The target is dihydrofolate reductase: MVELVSVAAVADNGVIGDDGELPWPSIPEDKRQYRDRTADHPVILGRTTFESMLDDLPGSAQIVLSRSVDSVEVDSARVAADVDEAVAIAESLDADTAYVIGGGAIYELFQPHVDRMALSRVHGEYEGDTTYPDWDEADWELIESTEYDRFTLEEWVRVDGEDDAEDADDPDDLTGAS

The starting antibody Fv, with its heavy chain (HC) and light chain (LC) each numbered sequentially: VH: QVQLQESGPGLVKPSETLSLTCTVSGFPVNKRNRHWVRQAPGKGLEWLGVINDYEGEHYNTPFTSRLTISVDTSKNQFSLKLSSVTAADTAVYYCARSRAGAFDHWGQGTLVTVSS VL: EIVLTQSPDFQSVTPKEKVTITCRASQSVGYRLHWYQQKPDQSPKLLIKHATTLESGIPSRFSGSGSGTDFTLTINSLEAEDAATYYCQQSRRFPFTFGQGTKLEIK

A model of the two together, with the target as the first chain:
Amino acid sequence: MVELVSVAAVADNGVIGDDGELPWPSIPEDKRQYRDRTADHPVILGRTTFESMLDDLPGSAQIVLSRSVDSVEVDSARVAADVDEAVAIAESLDADTAYVIGGGAIYELFQPHVDRMALSRVHGEYEGDTTYPDWDEADWELIESTEYDRFTLEEWVRVDGEDDAEDADDPDDLTGAS
Amino acid sequence: QVQLQESGPGLVKPSETLSLTCTVSGFPVNKRNRHWVRQAPGKGLEWLGVINDYEGEHYNTPFTSRLTISVDTSKNQFSLKLSSVTAADTAVYYCARSRAGAFDHWGQGTLVTVSS
Amino acid sequence: EIVLTQSPDFQSVTPKEKVTITCRASQSVGYRLHWYQQKPDQSPKLLIKHATTLESGIPSRFSGSGSGTDFTLTINSLEAEDAATYYCQQSRRFPFTFGQGTKLEIK
Repeated sequence: MVELVSVAAVADNGVIGDDGELPWPSIPEDKRQYRDRTADHPVILGRTTFESMLDDLPGSAQIVLSRSVDSVEVDSARVAADVDEAVAIAESLDADTAYVIGGGAIYELFQPHVDRMALSRVHGEYEGDTTYPDWDEADWELIESTEYDRFTLEEWVRVDGEDDAEDADDPDDLTGAS
Repeated sequence: QVQLQESGPGLVKPSETLSLTCTVSGFPVNKRNRHWVRQAPGKGLEWLGVINDYEGEHYNTPFTSRLTISVDTSKNQFSLKLSSVTAADTAVYYCARSRAGAFDHWGQGTLVTVSS
Repeated sequence: EIVLTQSPDFQSVTPKEKVTITCRASQSVGYRLHWYQQKPDQSPKLLIKHATTLESGIPSRFSGSGSGTDFTLTINSLEAEDAATYYCQQSRRFPFTFGQGTKLEIK
């Protein structure tokens, strides 16, 4: 089973991009963390993001989401039409983990399916036209937080939906409502 | 039924190590975040630390050099060791479980007095 | 470290009144703010999780509101049994922290 992990840099106000670019000045420590994290794993990304990175592709393989093309002219890249195909490609590469690296539409598409988020919380608010998808904090557990000068790196895992083996209380229990 | 129960000595001498065990039932000890929280007499709640399956351990800043939290999955227990105790460490100690950061189950608490 | 400051520290209240307790965080905690009730010689009891969600088995007269840095616990018709100390707690960043507590007593 491939673990899906979103990797994103997100401003305090949720912004991740402006006109196809990062809205903040370069953060070299975050770029190194991102590249090191993805280096030996397939990455999942949109076609526009893939094309912007052709000079220095991240990850061991690129799984490009597109419904308009069937292939790309990069030996390490594969095309998937949807989430299920992207996962199947990652499994065919014998990957334990695949990283979702954007852009905004891809983060949104994969949000219901990712198991973990590695979020670089860039300090401050920035203007931009693209935001990270909303997520319900009640569904997620914080497992790591590391402070850097320009950002805080947070690791989140999805809380499993399985409750403990305890008797369920009646939703209409009168202990407090009577 | 989820239950947590603290056990250990109620009296510890200054400079020694305070050692407590939390016995859990109704969930595997390695399936949730396990915390220790304390409350000095007449004072508020103080978070001490957590152990989890993903990140290991996180401790509150004043305790990073003398607190250890560990798990024994064969006994379904987790433990606290606090070294070099003083009278300031006299408190009721609670073990607790969290889910998405909220402490939904607590032990009954055990008073530990640091005195010669 | 995120400091949580509750107001008031103490309040003497009359049954049936609406009571509000506030918690202010020194930096944003989003919705990862939780409320507990503690009666004398008892363990804390979770009332509200994630700012607004009532824990199972808790009376509907309790409610929570807010996000970010400003949060409120409300008791909409105080019962005598609600005399207790109330704490807020954040789980947005390590270390987790508690507010200093708000003690409610019945007049």

All structures and binding changes here come from a computer model's assessment of each interface, and none is measured.

## Mutant 1: LC Phe94Gln

Next to the starting design, the first parent, LC Phe94Gln is predicted to bind far worse. In CDR-L3, LC Phe94 rests against Leu142 on a target strand. With glutamine, the model cannot place the antibody reliably, which suggests that a polar amide is a poor substitute for a ring on this hydrophobic surface.

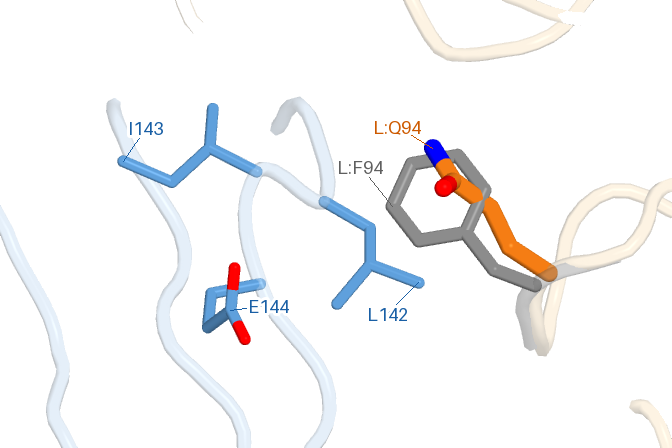
LC Phe94Gln is overlaid on the parent's pose, with the old side chain gray, the new one orange, and target Leu142, Ile143 and Glu144 blue. The close-ups each come from a single predicted structure, whose polar contacts are dashed; the discussion ignores those that don't recur across predictions.

## Mutant 2: HC Gly101Arg

If HC Gly101Arg is made, predicted binding is far poorer. This CDR-H3 glycine only grazes target Glu141, yet the mutant has no dependable binding mode. Glycine fits tight spaces and permits unusual backbone angles, so arginine may crowd the interface or distort the loop despite its complementary charge.

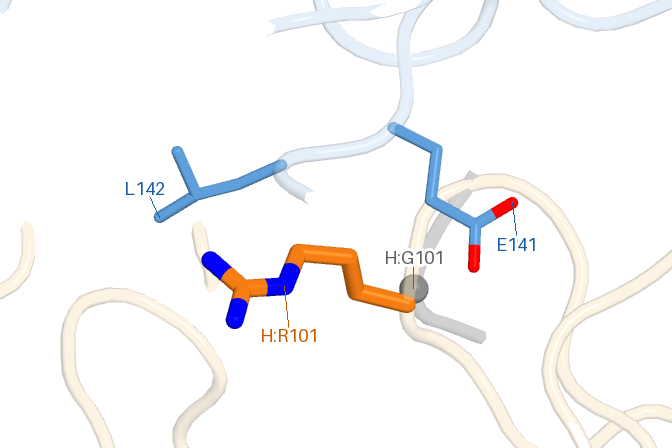
HC Gly101Arg is shown with target Glu141 and Leu142.

## Mutant 3: HC Arg99Trp

With HC Arg99Trp in place, modelled binding is much weaker than the parent's. The CDR-H3 arginine forms a salt bridge with Asp163 in a target loop, while the mutant's placement is too uncertain to assign contacts. The charge is gone, but the difficulty may instead be fitting tryptophan's large, rigid double ring against that loop.

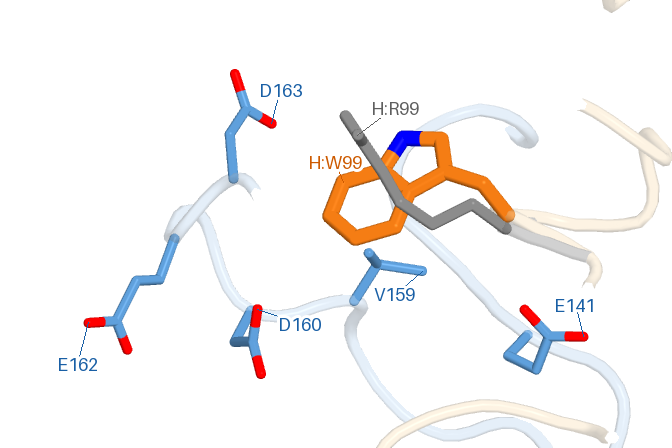
HC Arg99Trp is overlaid on the parent's pose beside target Val159, Asp160, Glu162 and Asp163.

## Mutant 4: LC Tyr31Ser

For LC Tyr31Ser, the computed verdict is stabilizing for binding. In CDR-L1, tyrosine hydrogen-bonds to the target's helical Glu137 through its backbone alone. Serine keeps that bond and adds one from its side chain, probably because its shorter reach puts the hydroxyl beside the carboxylate. Elsewhere, HC Asn52 settles against target Ile143. This mutant becomes the parent.

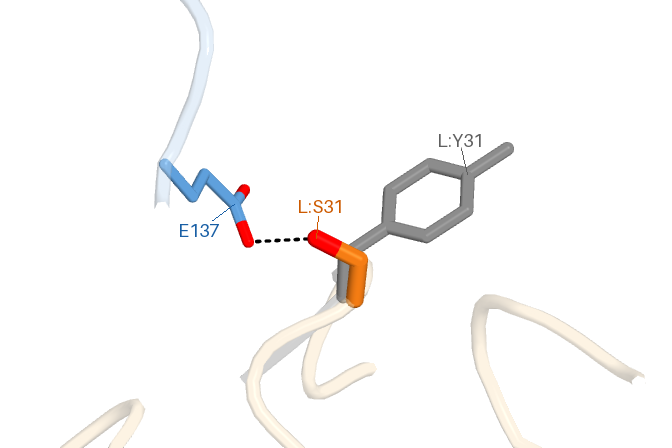
LC Tyr31Ser is shown with target Glu137.

## Mutant 5: HC Arg97Tyr + HC Arg99Met

The predicted binding outlook for HC Arg97Tyr + HC Arg99Met is strongly negative. In the parent's CDR-H3, HC Arg97 pairs with target Asp164, while HC Arg99 pairs with target Asp163, touches Val159 and bonds to the Asp160 backbone. The mutant yields no trustworthy complex. Removing both positive charges beside this acidic stretch plausibly hurts, though neither change can be singled out.

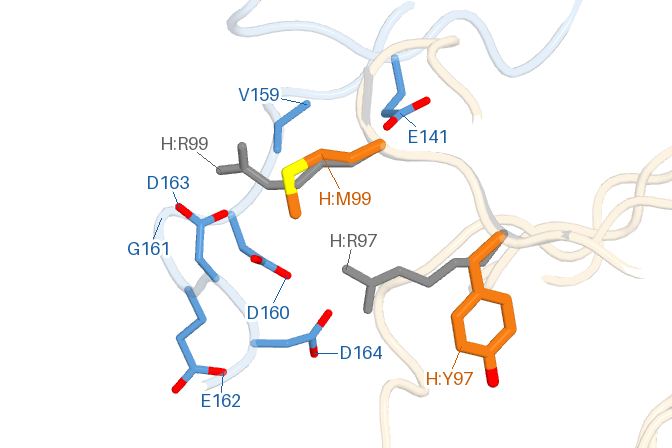
HC Arg97Tyr + HC Arg99Met is overlaid on the parent's pose near target Val159, Asp160, Asp163 and Asp164.

## Mutant 6: HC Asn52Arg + LC His50Asp

HC Asn52Arg + LC His50Asp is expected to weaken binding greatly. HC Asn52 in CDR-H2 lies against target Ile143 and hydrogen-bonds to its backbone, and LC His50 in CDR-L2 touches target Ala138. The model finds no convincing arrangement for the mutant. Arginine could crowd the strand, aspartate could be repelled by the acidic surface, or both.

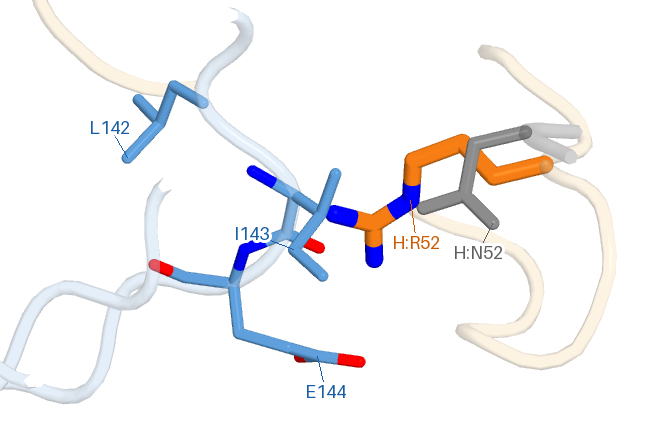
HC Asn52Arg is overlaid on the parent's pose beside target Leu142, Ile143 and Glu144.

## Mutant 7: HC Glu55Gly

Next to the parent, HC Glu55Gly is predicted to bind about equally well. Neither residue at this CDR-H2 position keeps a lasting hold on the target, which may explain the tolerance. Elsewhere, HC Arg99 loses its salt bridge to target Asp163, LC Arg92 its contact with target Trp156, and LC Arg93 its hydrogen bond to target Thr152, all without evident cost. The parent stays.

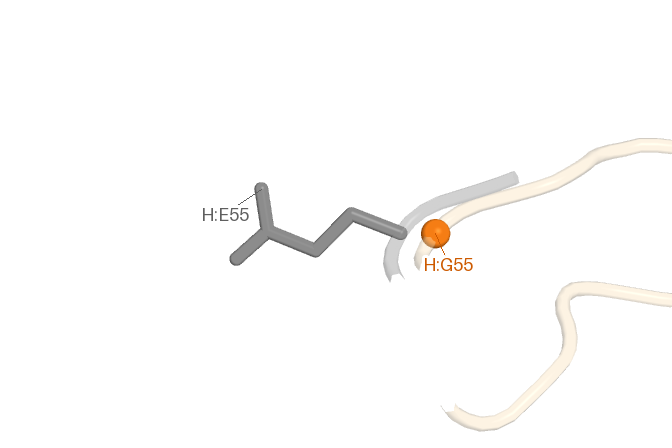
HC Glu55Gly is shown with no target residue near enough to draw.

## Mutant 8: HC Tyr54Ile

If HC Tyr54Ile is made, binding is expected to be far poorer. The CDR-H2 tyrosine covers the target's strand residues Ile143 and Val157, and the mutant cannot be positioned with confidence. Isoleucine is hydrophobic, but its short, branched shape probably cannot replace the reach and flat face of a ring.

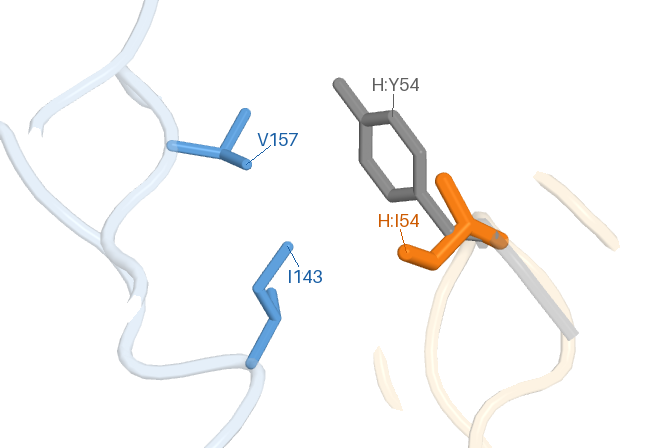
HC Tyr54Ile is shown with target Ile143 and Val157.

## Mutant 9: LC Arg92Tyr + LC Arg93Gly

With LC Arg92Tyr + LC Arg93Gly in place, computed binding is much weaker than the parent's. In CDR-L3, LC Arg92 forms a salt bridge with target Glu154 and touches Trp156, although it sits near the target's like-charged Arg121. LC Arg93 pairs with target Glu147 and hydrogen-bonds to Thr152. The mutant's contacts are unresolved. Lost charge pairing or a floppier loop could be responsible, and the changes cannot be separated.

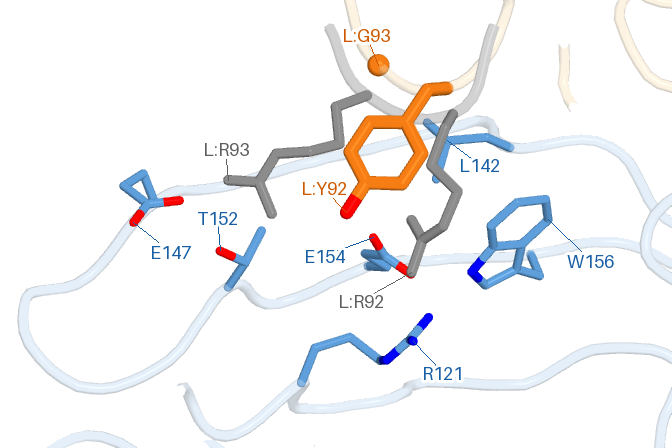
LC Arg92Tyr + LC Arg93Gly is shown with target Arg121, Glu147, Thr152, Glu154 and Trp156.

## Mutant 10: HC Asp53Ile + HC Glu57Thr

For HC Asp53Ile + HC Glu57Thr, the computed verdict is strongly stabilizing for binding. Neither CDR-H2 acid contacts the target consistently. HC Ile53 now nestles against target Ile143 and Val157, while HC Thr57 remains unengaged. Added hydrophobic contact and less negative charge facing an acidic target may both help, so neither change takes sole credit.

Around them, HC Asn33 shifts its hydrogen bond from target Glu141 to the Leu142 backbone, HC Tyr54 leaves target Val157, and HC His58 loses its bond to the target's Ile143 backbone. Both changes are carried forward.

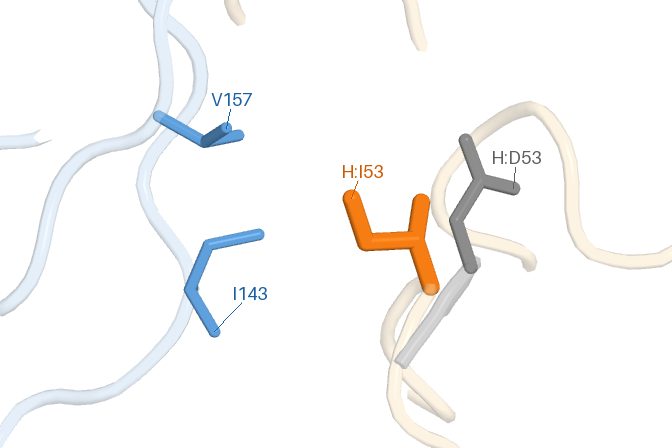
HC Asp53Ile is shown with target Ile143 and Val157.

## Mutant 11: LC Arg92Lys

The predicted binding outlook for LC Arg92Lys is neutral. Lysine trades the salt bridge with target Glu154 for one with Glu137 and remains near target Arg121, while LC Arg93 loses its pairing with target Glu147. A flexible positive side chain can apparently find alternative acidic partners here. The parent is kept.

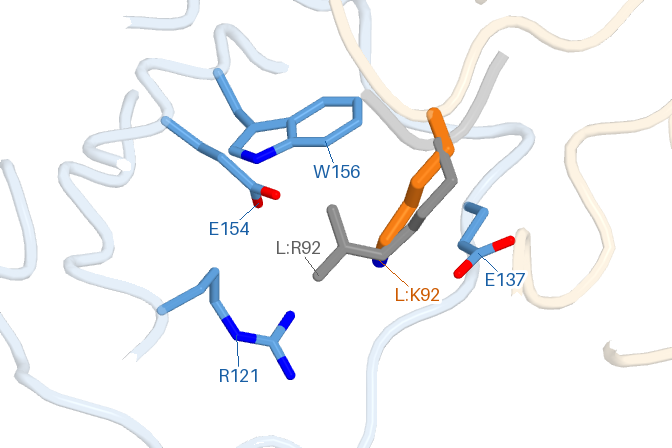
LC Arg92Lys is shown with target Arg121, Glu137, Glu154 and Trp156.

## Mutant 12: HC Arg97Tyr

HC Arg97Tyr alone is expected to weaken binding. In this parent the arginine pairs with target Asp163, whereas tyrosine finds no stable partner. HC Arg32 also loses its salt bridge to that aspartate, although HC His58 regains its bond to the target's Ile143 backbone. Positive charge seems useful here. The drop is smaller than in mutant 5, but the parents differ, so the gap cannot simply be assigned to HC Arg99Met.

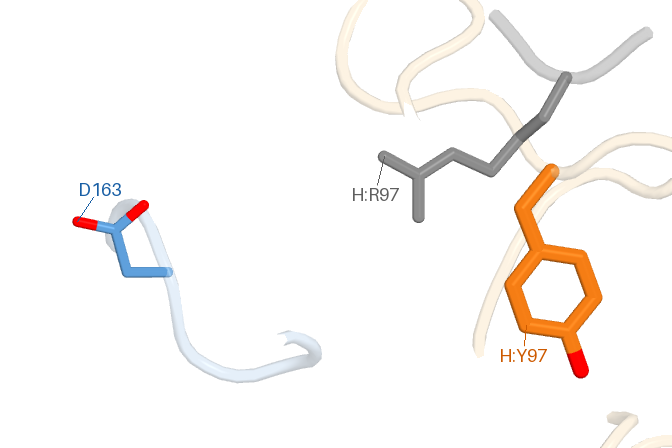
HC Arg97Tyr is shown with target Asp163.

## Mutant 13: LC Arg32Phe

Next to the parent, LC Arg32Phe is predicted to bind better. The CDR-L1 arginine hydrogen-bonds with target Glu137 and Trp140 and lies against Glu137 and Trp156. Phenylalanine gives up those bonds, keeps the packing and also reaches target Trp135, suggesting that a ring suits this tryptophan-rich patch. LC His50 gains contact with target Glu137, while LC Ser31 loses its side-chain bond to that residue and LC Arg93 stops resting on target Thr152. This mutant becomes the parent.

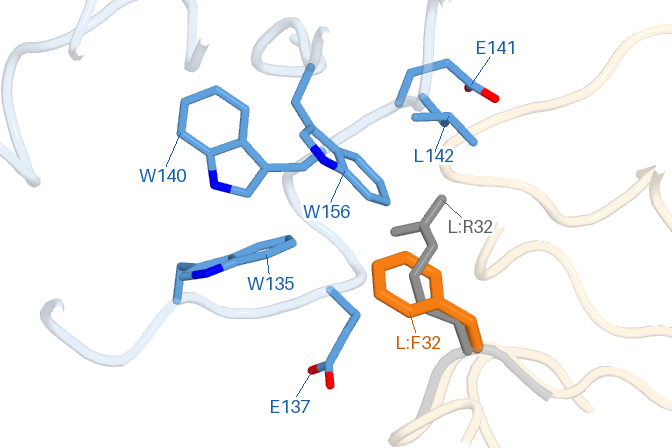
LC Arg32Phe is shown with target Trp135, Glu137, Trp140 and Trp156.

## Mutant 14: HC Gly101His

If HC Gly101His is made, modelled binding is far poorer. The glycine backbone now hydrogen-bonds to target Glu141, and with histidine no reliable complex emerges. Arginine fares similarly despite its different chemistry, which points to limited room or a backbone shape that needs glycine.

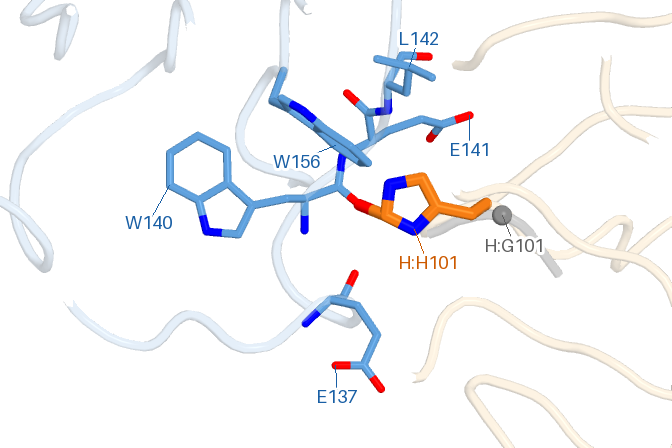
HC Gly101His is shown with target Glu137, Trp140, Glu141, Leu142 and Trp156.

## Mutant 15: HC Arg99Phe + LC Phe32Leu

With HC Arg99Phe + LC Phe32Leu in place, predicted binding is about the same as the parent's. HC Phe99 lies against target Val159 and Gly161, giving up arginine's salt bridge and hydrogen bonds to that loop. LC Leu32 still touches target Glu137 and Trp156 but misses Trp135.

Elsewhere, HC Tyr54 meets target Arg116, LC Phe94 meets target Ser145, and LC Ser31 regains its bond to target Glu137. HC Ile53 slips off target Ile143, and LC His50 off target Glu137. Gains and losses may cancel, so neither change is necessarily neutral alone. The parent stays.

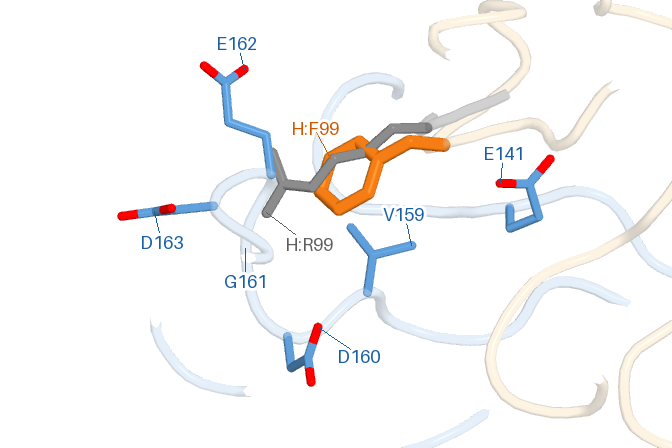
HC Arg99Phe is shown with target Val159, Asp160, Gly161, Glu162 and Asp163.

## The resulting design

The best design overall is mutant 13, which carries LC Tyr31Ser + LC Arg32Phe + HC Asp53Ile + HC Glu57Thr and is predicted to bind far better than the start.

Its sequence is: VH: QVQLQESGPGLVKPSETLSLTCTVSGFPVNKRNRHWVRQAPGKGLEWLGVINIYEGTHYNTPFTSRLTISVDTSKNQFSLKLSSVTAADTAVYYCARSRAGAFDHWGQGTLVTVSS VL: EIVLTQSPDFQSVTPKEKVTITCRASQSVGSFLHWYQQKPDQSPKLLIKHATTLESGIPSRFSGSGSGTDFTLTINSLEAEDAATYYCQQSRRFPFTFGQGTKLEIK

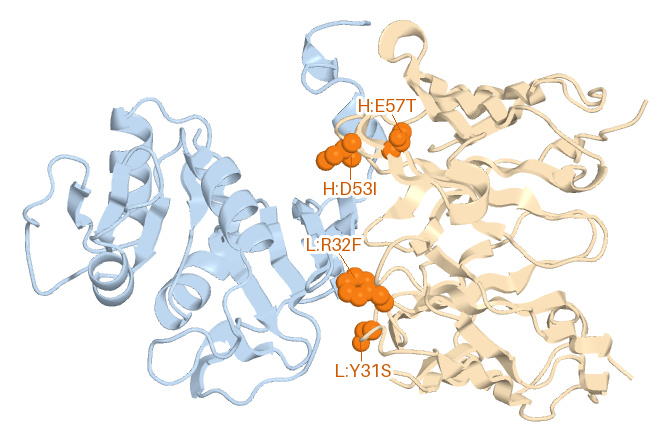
The final complex shows the target in pale blue, the binder in pale orange, and the side chains that differ from the start as orange spheres.

## What this target wants

The predictions favor well-fitted hydrophobic side chains on the target's nonpolar patches. These include rings at LC 94 against target Leu142, at HC 54 against target Ile143, and at LC 32 beside target Trp135 and Trp156. Isoleucine at HC 53, tested only together with threonine at HC 57, adds cover over target Ile143 and Val157. At LC 31, beside target Glu137, a small serine is preferred to tyrosine.

They also favor positive charge facing the target's acids: arginine at HC 97 near target Asp163, and a basic pair at LC 92 and 93 near target Glu154 and Glu147, with lysine acceptable at LC 92. Arginine suits HC 99, although phenylalanine is tolerated there alongside LC Leu32.

The predictions argue for keeping glycine at HC 101 and avoiding tryptophan at HC 99, tyrosine at HC 97, loss of the rings at HC 54 or LC 94, and the combination HC Asn52Arg + LC His50Asp. Even against this acidic surface, added positive charge is expected to help only where the side chain fits.